A proline in a surface loop of ferrous iron transport protein A, from Pseudomonadota, was the landmark of the site this antibody Fv covered. Around it lay a helix bearing glutamates and strands bearing lysines. All structures and outcomes here came from computer prediction, and none from an assay.

Target: MSASNYFRLSALPLNVKCRVAKFGAVPDEEIRRLRDLGLYRGSVASIIASVEEGPLLVAVGDARIAINREIAAEIKVLQTS

Starting Fv: VH: QVQLQESGPGLVKPSETLSLTCTVSGFSISKYVWHWVRQAPGKGLEWLGVIYHDFVTSYNTPFTSRLTISVDTSKNQFSLKLSSVTAADTAVYYCARAFASLIDHWGQGTLVTVSS VL: EIVLTQSPDFQSVTPKEKVTITCRASQSVDNDLHWYQQKPDQSPKLLIKHASTLESGIPSRFSGSGSGTDFTLTINSLEAEDAATYYCQQDDEYPFTFGQGTKLEIK

Backbone model:
């Protein structure tokens, strides 16, 4: 049995839907900011744009959230498709 | 080559503020995540806190009221201030670099002694 | 916060023997568990990342295993240069925490 099926958000290909399973090592201030923008445990999200070594643009519903790659690497997700 | 070097006073009086600077060479401080860790003599490693390139911080619970970590991008440095020190704060202080959350490079460490 | 408990605290070992050090986490950290080596008067050095992945430049006699709460660092044939203190560390959540350390000495 795999004890962890989680992916890091930053590792998913563009336009692949995922569900946020948990936040890893993310500062509380950032967790609150992301939650206020619609990204929290249980949210369905996808990466819609990526710039080499720049932030990821993440879609959550109608919202578009820019997330630093270092933060995105600590958002653990389950692939839904 | 990545190099991290701690600097600051090695002796600090009780109740005063401990202040250290980490100078980073070999790459831009804006591309990674930066940590402070300390080790009291003969003891284990204790994580103090982290700062991100956009100045977001997280501090270990016992230090939230006394610790400030900051970044000076123009000097490629980040720093630590710990207020109201006691003898319990005597330790070797390490600065460290992380890629995402993985700490993969450590400075040499600098001993700070808190004594009258 | 996540407490990491290492065992043993101290071990005196004959060269070429197999050494096993364990780390137990107070809650699951998945594979977010790393091992560091610290020789006397030196800064820590990353050995094993993500429970079982050997860091570049580390000798193959070192290996790591485990996931969740129970982790093991193994040195399959101890060399004299491996005398050091070994720490496990979790980065699954803040605050980051270290085990109390395991000191290895050579007989």
């Amino acid at each position: 049995m795999s004890a962890s099926n989680y992916f890091r958000l930053s590792a998913l290909p563009l336009n692949v839907k995922c569900r946020v399973a948990k936040f890893g090592a993310v500062p509380d201030e950032e967790i609150r900011r992301l939650r206020d923008l619609g990204l929290y445990r249980g949210s369905v999200a996808s990466i819609i744009a990526s710039v080499e070594e720049g932030p990821l643009l993440v879609a959550v519903g109608d919202a578009r959230i820019a997330i630093n790659r270092e933060i995105a690497a600590e958002i653990k997700v389950l692939q839904t498709s | 080559q990545v190099q991290l070097q701690e600097s600051g006073p090695g002796l600090v009086k009780p109740s005063e503020t401990l202040s250290l600077t980490c100078t980073v060479s070999g790459f831009s401080i804006s591309k990674y995540v930066w940590h402070w860790v300390r080790q009291a003599p003969g003891k284990g490693l204790e994580w103090l806190g982290v700062i991100y390139h956009d100045f977001v911080t997280s501090y270990n619970t016992p230090f939230t009221s006394r610790l400030t970590i900051s970044v000076d991008t123009s000097k490629n440095q980040f720093s630590l201030k710990l207020s109201s020190v006691t003898a319990a704060d005597t330790a070797v202080y390490y600065c460290a670099r992380a890629f995402a959350s993985l700490i993969d490079h450590w400075g040499q460490g600098t001993l700070v002694t808190v004594s009258s | 916060e996540i407490v990491l408990t290492q065992s043993p605290d101290f071990q005196s070992v004959t060269p070429k023997e197999k050494v096993t050090i364990t780390c137990r986490a107070s809650q699951s950290v998945d594979n977010d568990l790393h091992w560091y080596q610290q020789k006397p008067d030196q800064s820590p050095k990353l050995l094993i990342k993500h429970a079982s992945t050997l860091e570049s430049g580390i000798p193959s006699r070192f290996s790591g295993s485990g996931s969740g709460t129970d982790f093991t660092l193994t040195i399959n044939s101890l060399e004299a240069e491996d005398a050091a203190t070994y720490y496990c560390q979790q980065d699954d959540e803040y605050p980051f925490t270290f085990g109390q350390g395991t000191k290895l000495e050579i007989k």

Numbering runs sequentially along each chain, with no antibody scheme. Binder residues carry VH or VL, and the rest belong to the target. In the starting model, that proline, P27, was surrounded by VH Y52, VH V56, VH S58 and VL Y94. Each mutant was built on and compared with the best design so far, called the reference, which at first was the starting Fv.

## Mutant 1: VH S101D and VL D32E

VH S101, in CDR-H3, hydrogen-bonded to E74 through both backbone and side chain, while VL D32, in CDR-L1, formed salt bridges with R8 and K76. With aspartate and glutamate in their places, the binder was predicted to underperform the reference. No reliable complex emerged. A carboxylate beside E74 would probably be repelled, and the longer VL acid might overshoot its partners, but the effects were not separated.

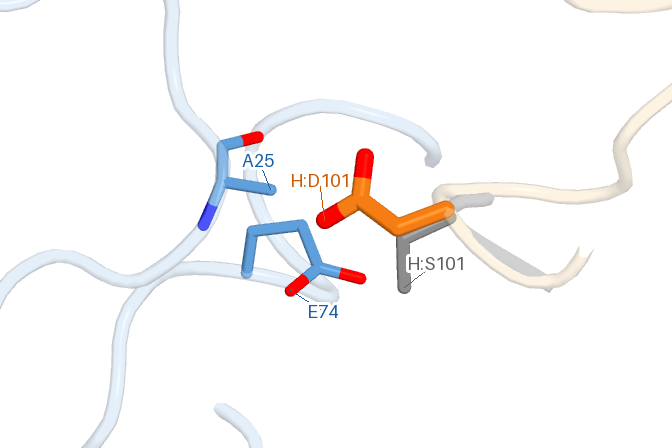
VH S101D laid onto the reference pose near A25 and E74, with the old side chain gray, the new one orange and target residues blue. Throughout, dashed lines are the polar contacts of just the one model drawn; the discussion ignores those that don't recur across predictions.

## Mutant 2: VH Y52R

Arginine replaced a CDR-H2 tyrosine that lay against P27 and I71 and hydrogen-bonded to the A25 backbone. The result was a loss of predicted affinity, with the new contacts left uncertain. A flexible, charged side chain was probably a poor substitute for a flat ring on this nonpolar patch.

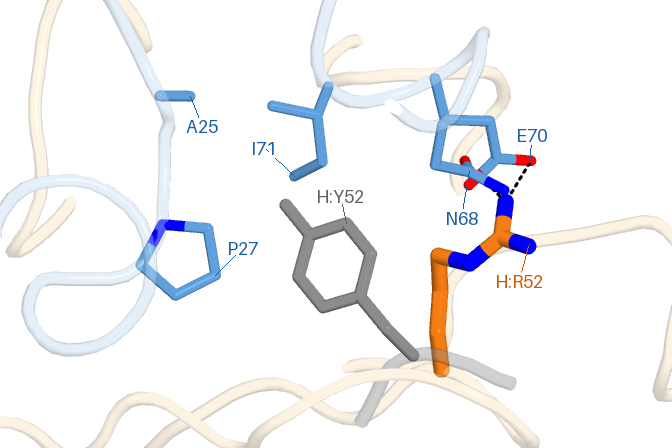
VH Y52R with target residues A25, P27, N68, E70 and I71.

## Mutant 3: VL D30W and VL D32L

These CDR-L1 aspartates faced basic residues, VL D30 pairing with K22 and VL D32 with R8 and K76. After their replacement by tryptophan and leucine, the modelled complex was less stable. The Fv could not be placed with confidence. Hydrophobic side chains likely left positive charges without partners, though either replacement could have been responsible.

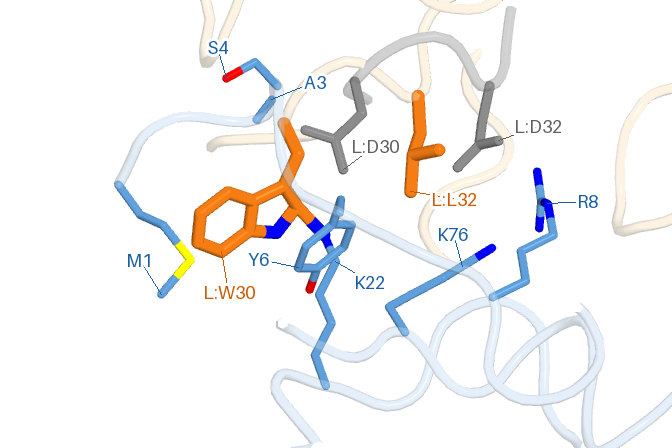
VL D30W and VL D32L with target residues including R8, K22 and K76.

## Mutant 4: VH S58I and VH A100N

Both replacements enlarged small residues: VH S58 of CDR-H2 rested on P27, and VH A100 of CDR-H3 grazed E70, A73 and E74. Together they were predicted to reduce affinity. Crowding against the proline or the helix was plausible, but there was no dependable structure in which to check it.

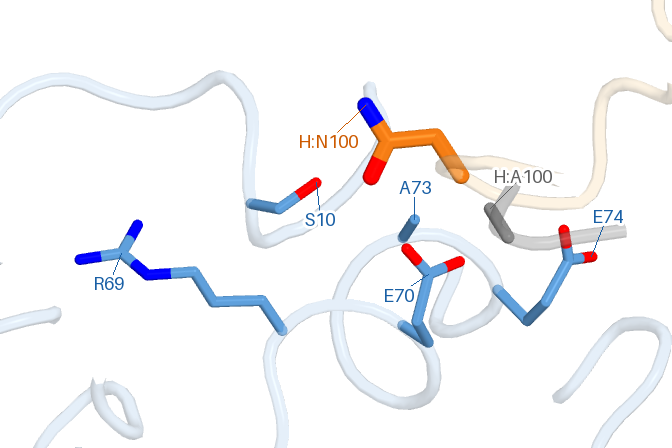
VH A100N with target residues including E70, A73 and E74.

## Mutant 5: VL Y94V

Valine replaced the CDR-L3 tyrosine that stretched along A25, V26 and P27. According to the prediction, this made the binder worse at holding the target. Its position was unresolved, but a short, branched side chain probably could not cover as much of the loop as the ring had.

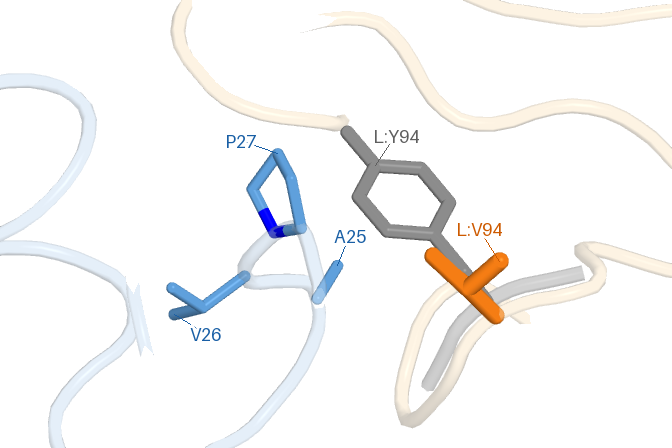
VL Y94V laid onto the reference pose beside A25, V26 and P27.

## Mutant 6: VL D91L

VL D91, also in CDR-L3, only brushed A25 and E74. With leucine there, computed affinity came out lower, and no convincing binding arrangement was found. Such faint contacts did not explain the loss; perhaps a bulkier, nonpolar residue disturbed the binder's own loop.

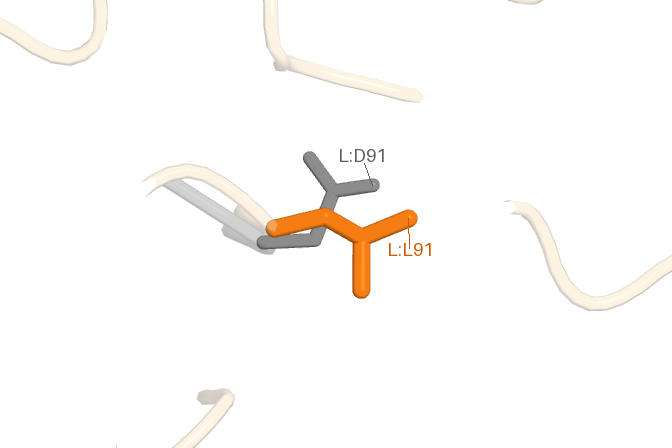
VL D91L, with no target residue close enough to draw.

## Mutant 7: VH T57V and VL D92K

VH T57 in CDR-H2 scarcely reached P27. VL D92 in CDR-L3 formed salt bridges with K22 and K76 and a backbone-to-backbone hydrogen bond with A25. Carrying valine and lysine instead, the binder fell short of the reference in the prediction and had no well-defined placement. Turning an acid into a base beside the target's lysines was the likelier cause, although that replacement was not tested alone.

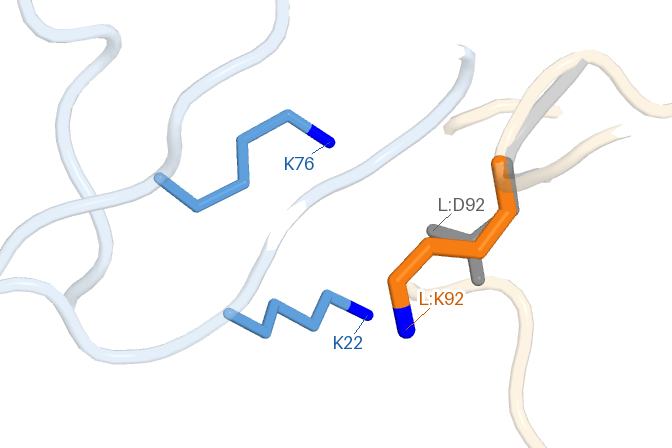
VL D92K laid onto the reference pose beside K22 and K76.

## Mutant 8: VH S58A and VH S101Y

The serine on P27 became alanine, and the serine bonded to E74 became tyrosine. Predicted affinity dropped, and the model was too uncertain to show new contacts. Tyrosine probably could not put its hydroxyl where serine had. This and mutant 1 were consistent with VH S101 suiting a tight polar spot, but each included another replacement.

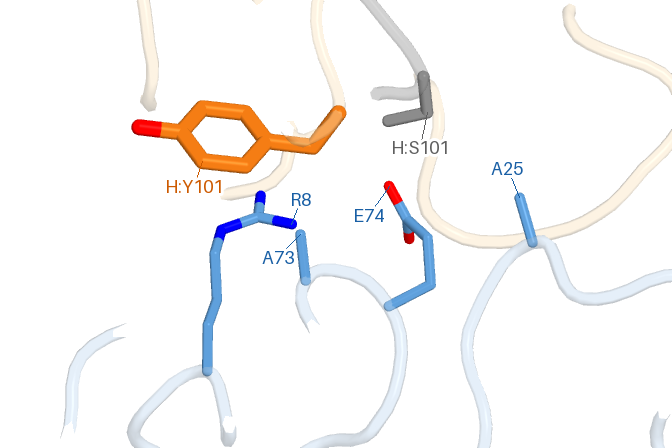
VH S101Y with target residues R8, A25, A73 and E74.

## Mutant 9: VH Y52F

Phenylalanine kept the ring that met P27 and I71 but lacked the hydroxyl available to the A25 backbone. Following this replacement, the complex was predicted to be less stable. No trustworthy geometry came back. The hydroxyl apparently mattered in this background, perhaps by helping to position the ring.

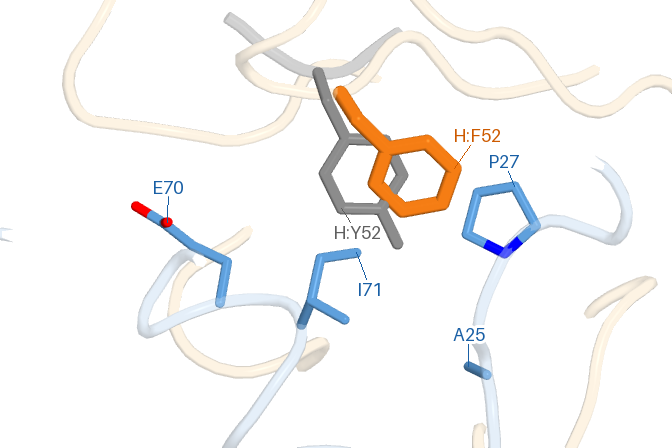
VH Y52F laid onto the reference pose with A25, P27, E70 and I71.

## Mutant 10: VL E93N

VL E93 in CDR-L3 made only glancing contact with G24 and A25. The shorter, neutral asparagine was predicted to weaken binding relative to the reference. The complex was poorly defined, and the old contacts offered no clear explanation. The starting Fv remained the reference.

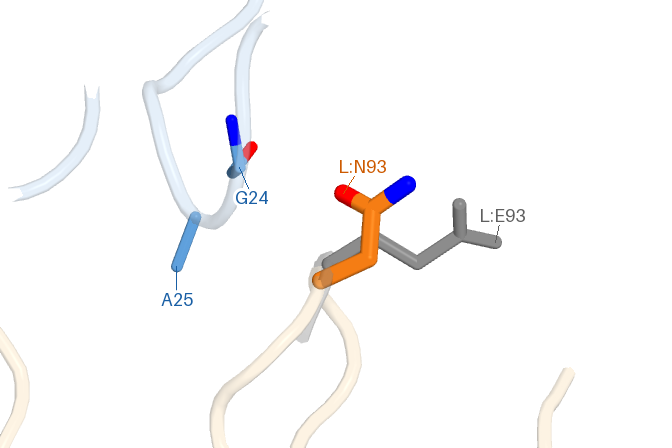
VL E93N beside target residues G24 and A25.

## Mutant 11: VH V56I

Isoleucine added one carbon to the CDR-H2 valine that sat against P27. By the prediction, the binder became far better at holding the target, and this mutant became the reference.

VH I56 kept the P27 contact and also reached I71, so it likely filled a nonpolar gap between the target's loop and helix. Meanwhile, the hydrogen bonds from VH Y52 to A25 and from VH H53 to N68 disappeared, as did the salt bridge from VL D32 to R8. The improved packing seemed to outweigh those polar losses.

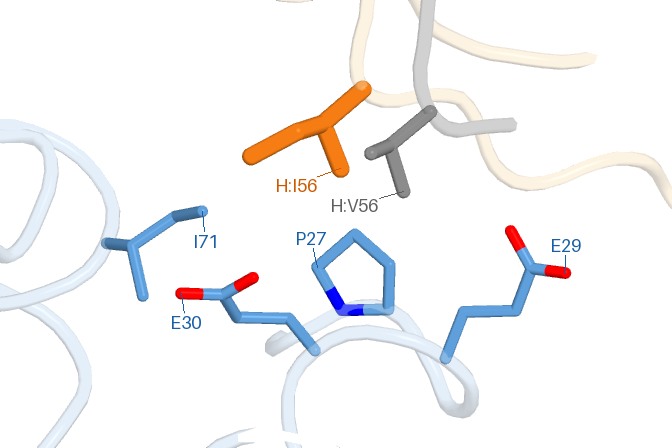
VH V56I with target residues P27, E29, E30 and I71.

## Mutant 12: VH F99V and VL S52T

VH F99 in CDR-H3 leaned on E70, whereas VL S52 in CDR-L2 had no consistent target contact. With valine and threonine there, the binder was predicted to outperform the reference, and both replacements were carried forward. VH V99 only skimmed E70, and VL T52 still found no steady partner. Removing a bulky ring beside a charged residue may have eased the fit, but neither replacement could be credited alone.

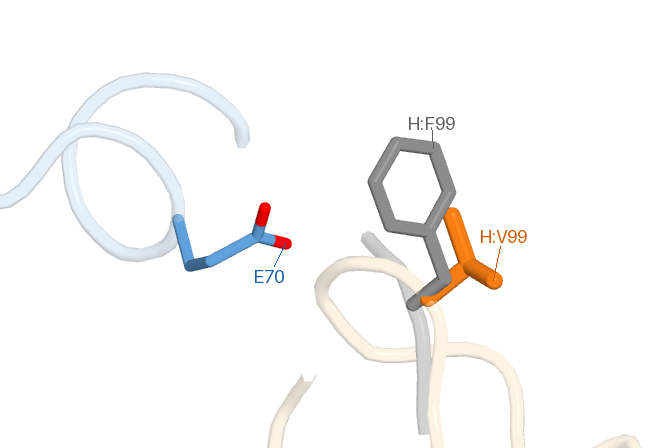
VH F99V beside target residue E70.

## Mutant 13: VL D91S

Serine replaced the CDR-L3 aspartate that now just grazed A25. This gave a gain in predicted affinity and a new reference. VL S91 touched A25 just as lightly, so direct contacts did not account for it. Given the loss with leucine, the position may have preferred a small polar residue, with serine also avoiding the cost of a partly buried charge.

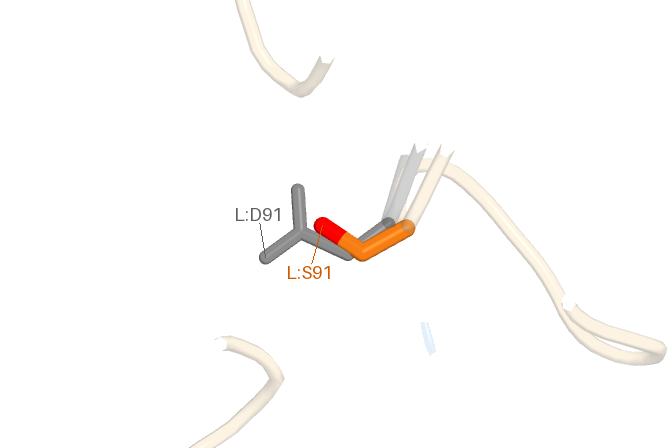
VL D91S, with no target residue near enough to appear.

## Mutant 14: VL L54P

Proline replaced a CDR-L2 leucine that had no lasting contact with the target. Afterwards, the modelled complex was about equally stable, and the reference stayed. The proline did not engage the target either. Elsewhere, the salt bridge from VH K31 to E53 was lost, which suggested that this pair contributed little.

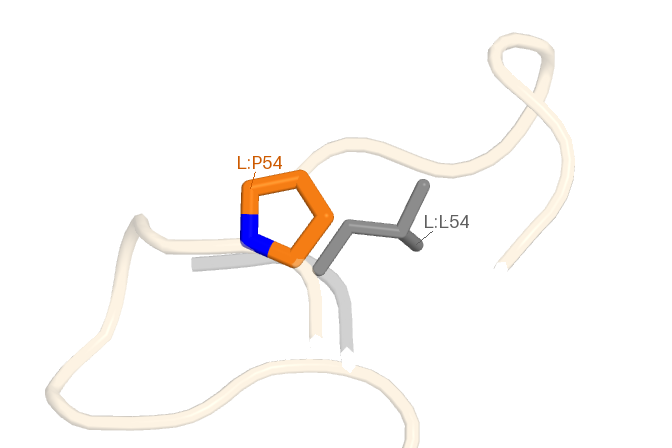
VL L54P, with no target residue within drawing range.

## Mutant 15: VH V99K and VL Y94F

VH V99 lightly touched E70, and VL Y94 covered A25, V26 and P27. Lysine and phenylalanine together were predicted to roughly preserve affinity, and neither was kept.

VH K99 lay against E70 and formed a salt bridge with it, while VL F94 retained the loop contacts. Set beside the loss with VL Y94V, this suggested that the ring mattered more than its hydroxyl. The new salt bridge may only have repaid the cost of stripping water from its charges, or the two replacements may have offset each other.

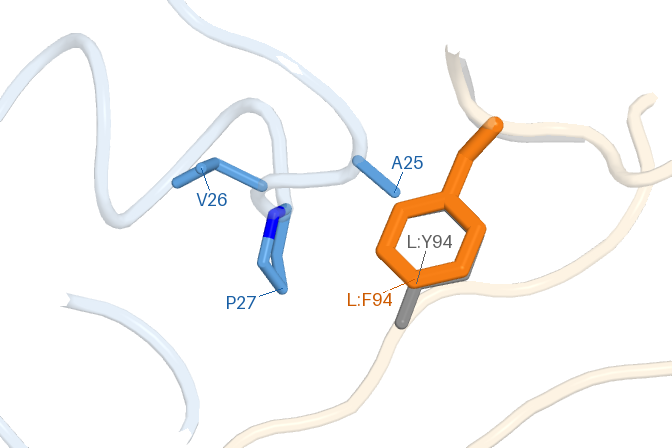
VL Y94F beside target residues A25, V26 and P27.

## Mutant 16: VL E93M

Methionine replaced the CDR-L3 glutamate at the fringe of G24 and A25. The prediction made the binder no better or worse at holding the target, so the reference stood. VL M93 made the same marginal contacts, and the negative charge seemed dispensable here. The earlier loss with asparagine might have reflected that particular side chain or the different background.

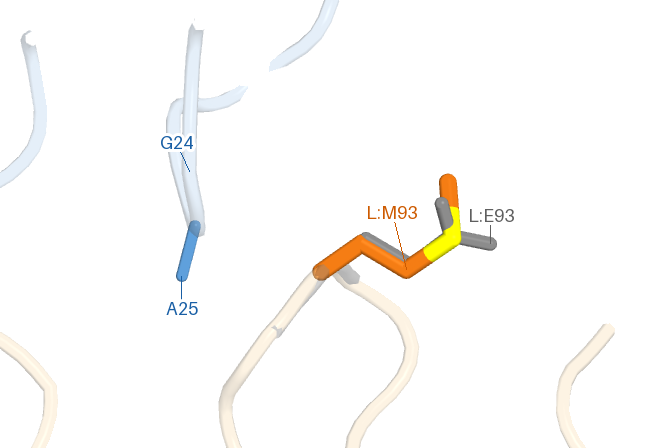
VL E93M beside target residues G24 and A25.

## Mutant 17: VL D30L

VL D30 in CDR-L1 touched A3 and formed a salt bridge with K22. With leucine in its place, computed affinity appeared about the same, and the replacement was not kept. VL L30 merely brushed K22 and K76, so the salt bridge seemed to be worth little, perhaps because it was exposed to water. That cast suspicion on the tryptophan or on VL D32L in mutant 3, although the background had since changed.

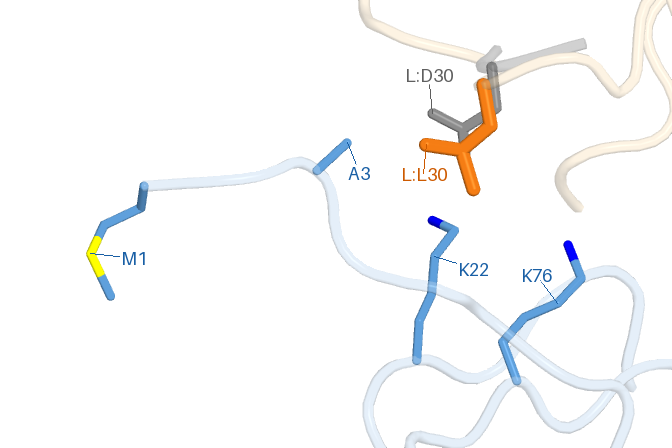
VL D30L with target residues M1, A3, K22 and K76.

## What the target wanted

The best design was mutant 13, which carried VH V56I, VH F99V, VL S52T and VL D91S. It ranked far above the start in predicted binding, and its interface was modelled with confidence.

Final Fv: VH: QVQLQESGPGLVKPSETLSLTCTVSGFSISKYVWHWVRQAPGKGLEWLGVIYHDFITSYNTPFTSRLTISVDTSKNQFSLKLSSVTAADTAVYYCARAVASLIDHWGQGTLVTVSS VL: EIVLTQSPDFQSVTPKEKVTITCRASQSVDNDLHWYQQKPDQSPKLLIKHATTLESGIPSRFSGSGSGTDFTLTINSLEAEDAATYYCQQSDEYPFTFGQGTKLEIK

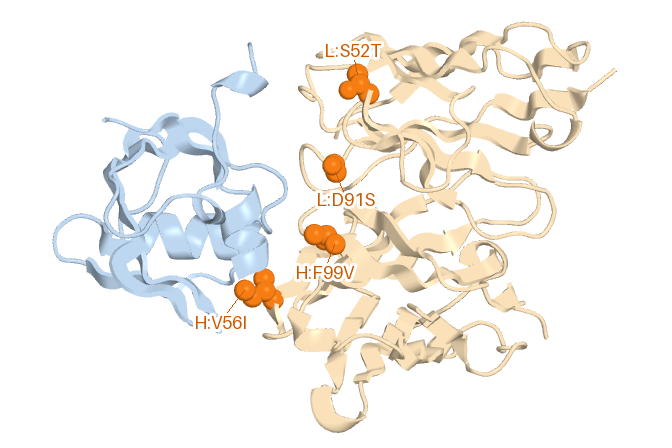
The whole final complex, with the target pale blue, the binder pale orange and side chains that differ from the start as orange spheres.

The predictions favored close nonpolar cover of the A25 to P27 loop and nearby I71. The clearest preference was for isoleucine over valine at VH 56, alongside tyrosine at VH 52 and an aromatic ring at VL 94. VH S58 and VL F96 completed that surface.

Along the acidic helix, the favored design had small CDR-H3 residues, with the VH A100 backbone hydrogen-bonded to E70 and VH S101 to E74. Facing the lysines it kept aspartates, VL D32 for K76 and VL D92 for K22, the latter also bonding to the A25 backbone. These preferences were less certain because they rested on paired replacements. At VL 91, single replacements favored serine over aspartate and disfavored leucine.

The predictions argued against arginine or phenylalanine at VH 52, losing the ring at VL 94 and asparagine at VL 93, and more tentatively against an acid or a large ring at VH 101 or a positive charge at VL 92. Salt bridges from VH 31, VH 99 and VL 30 came or went with little net change, so the predictions favored a snug fit around P27 and I71 over simply collecting charge pairs.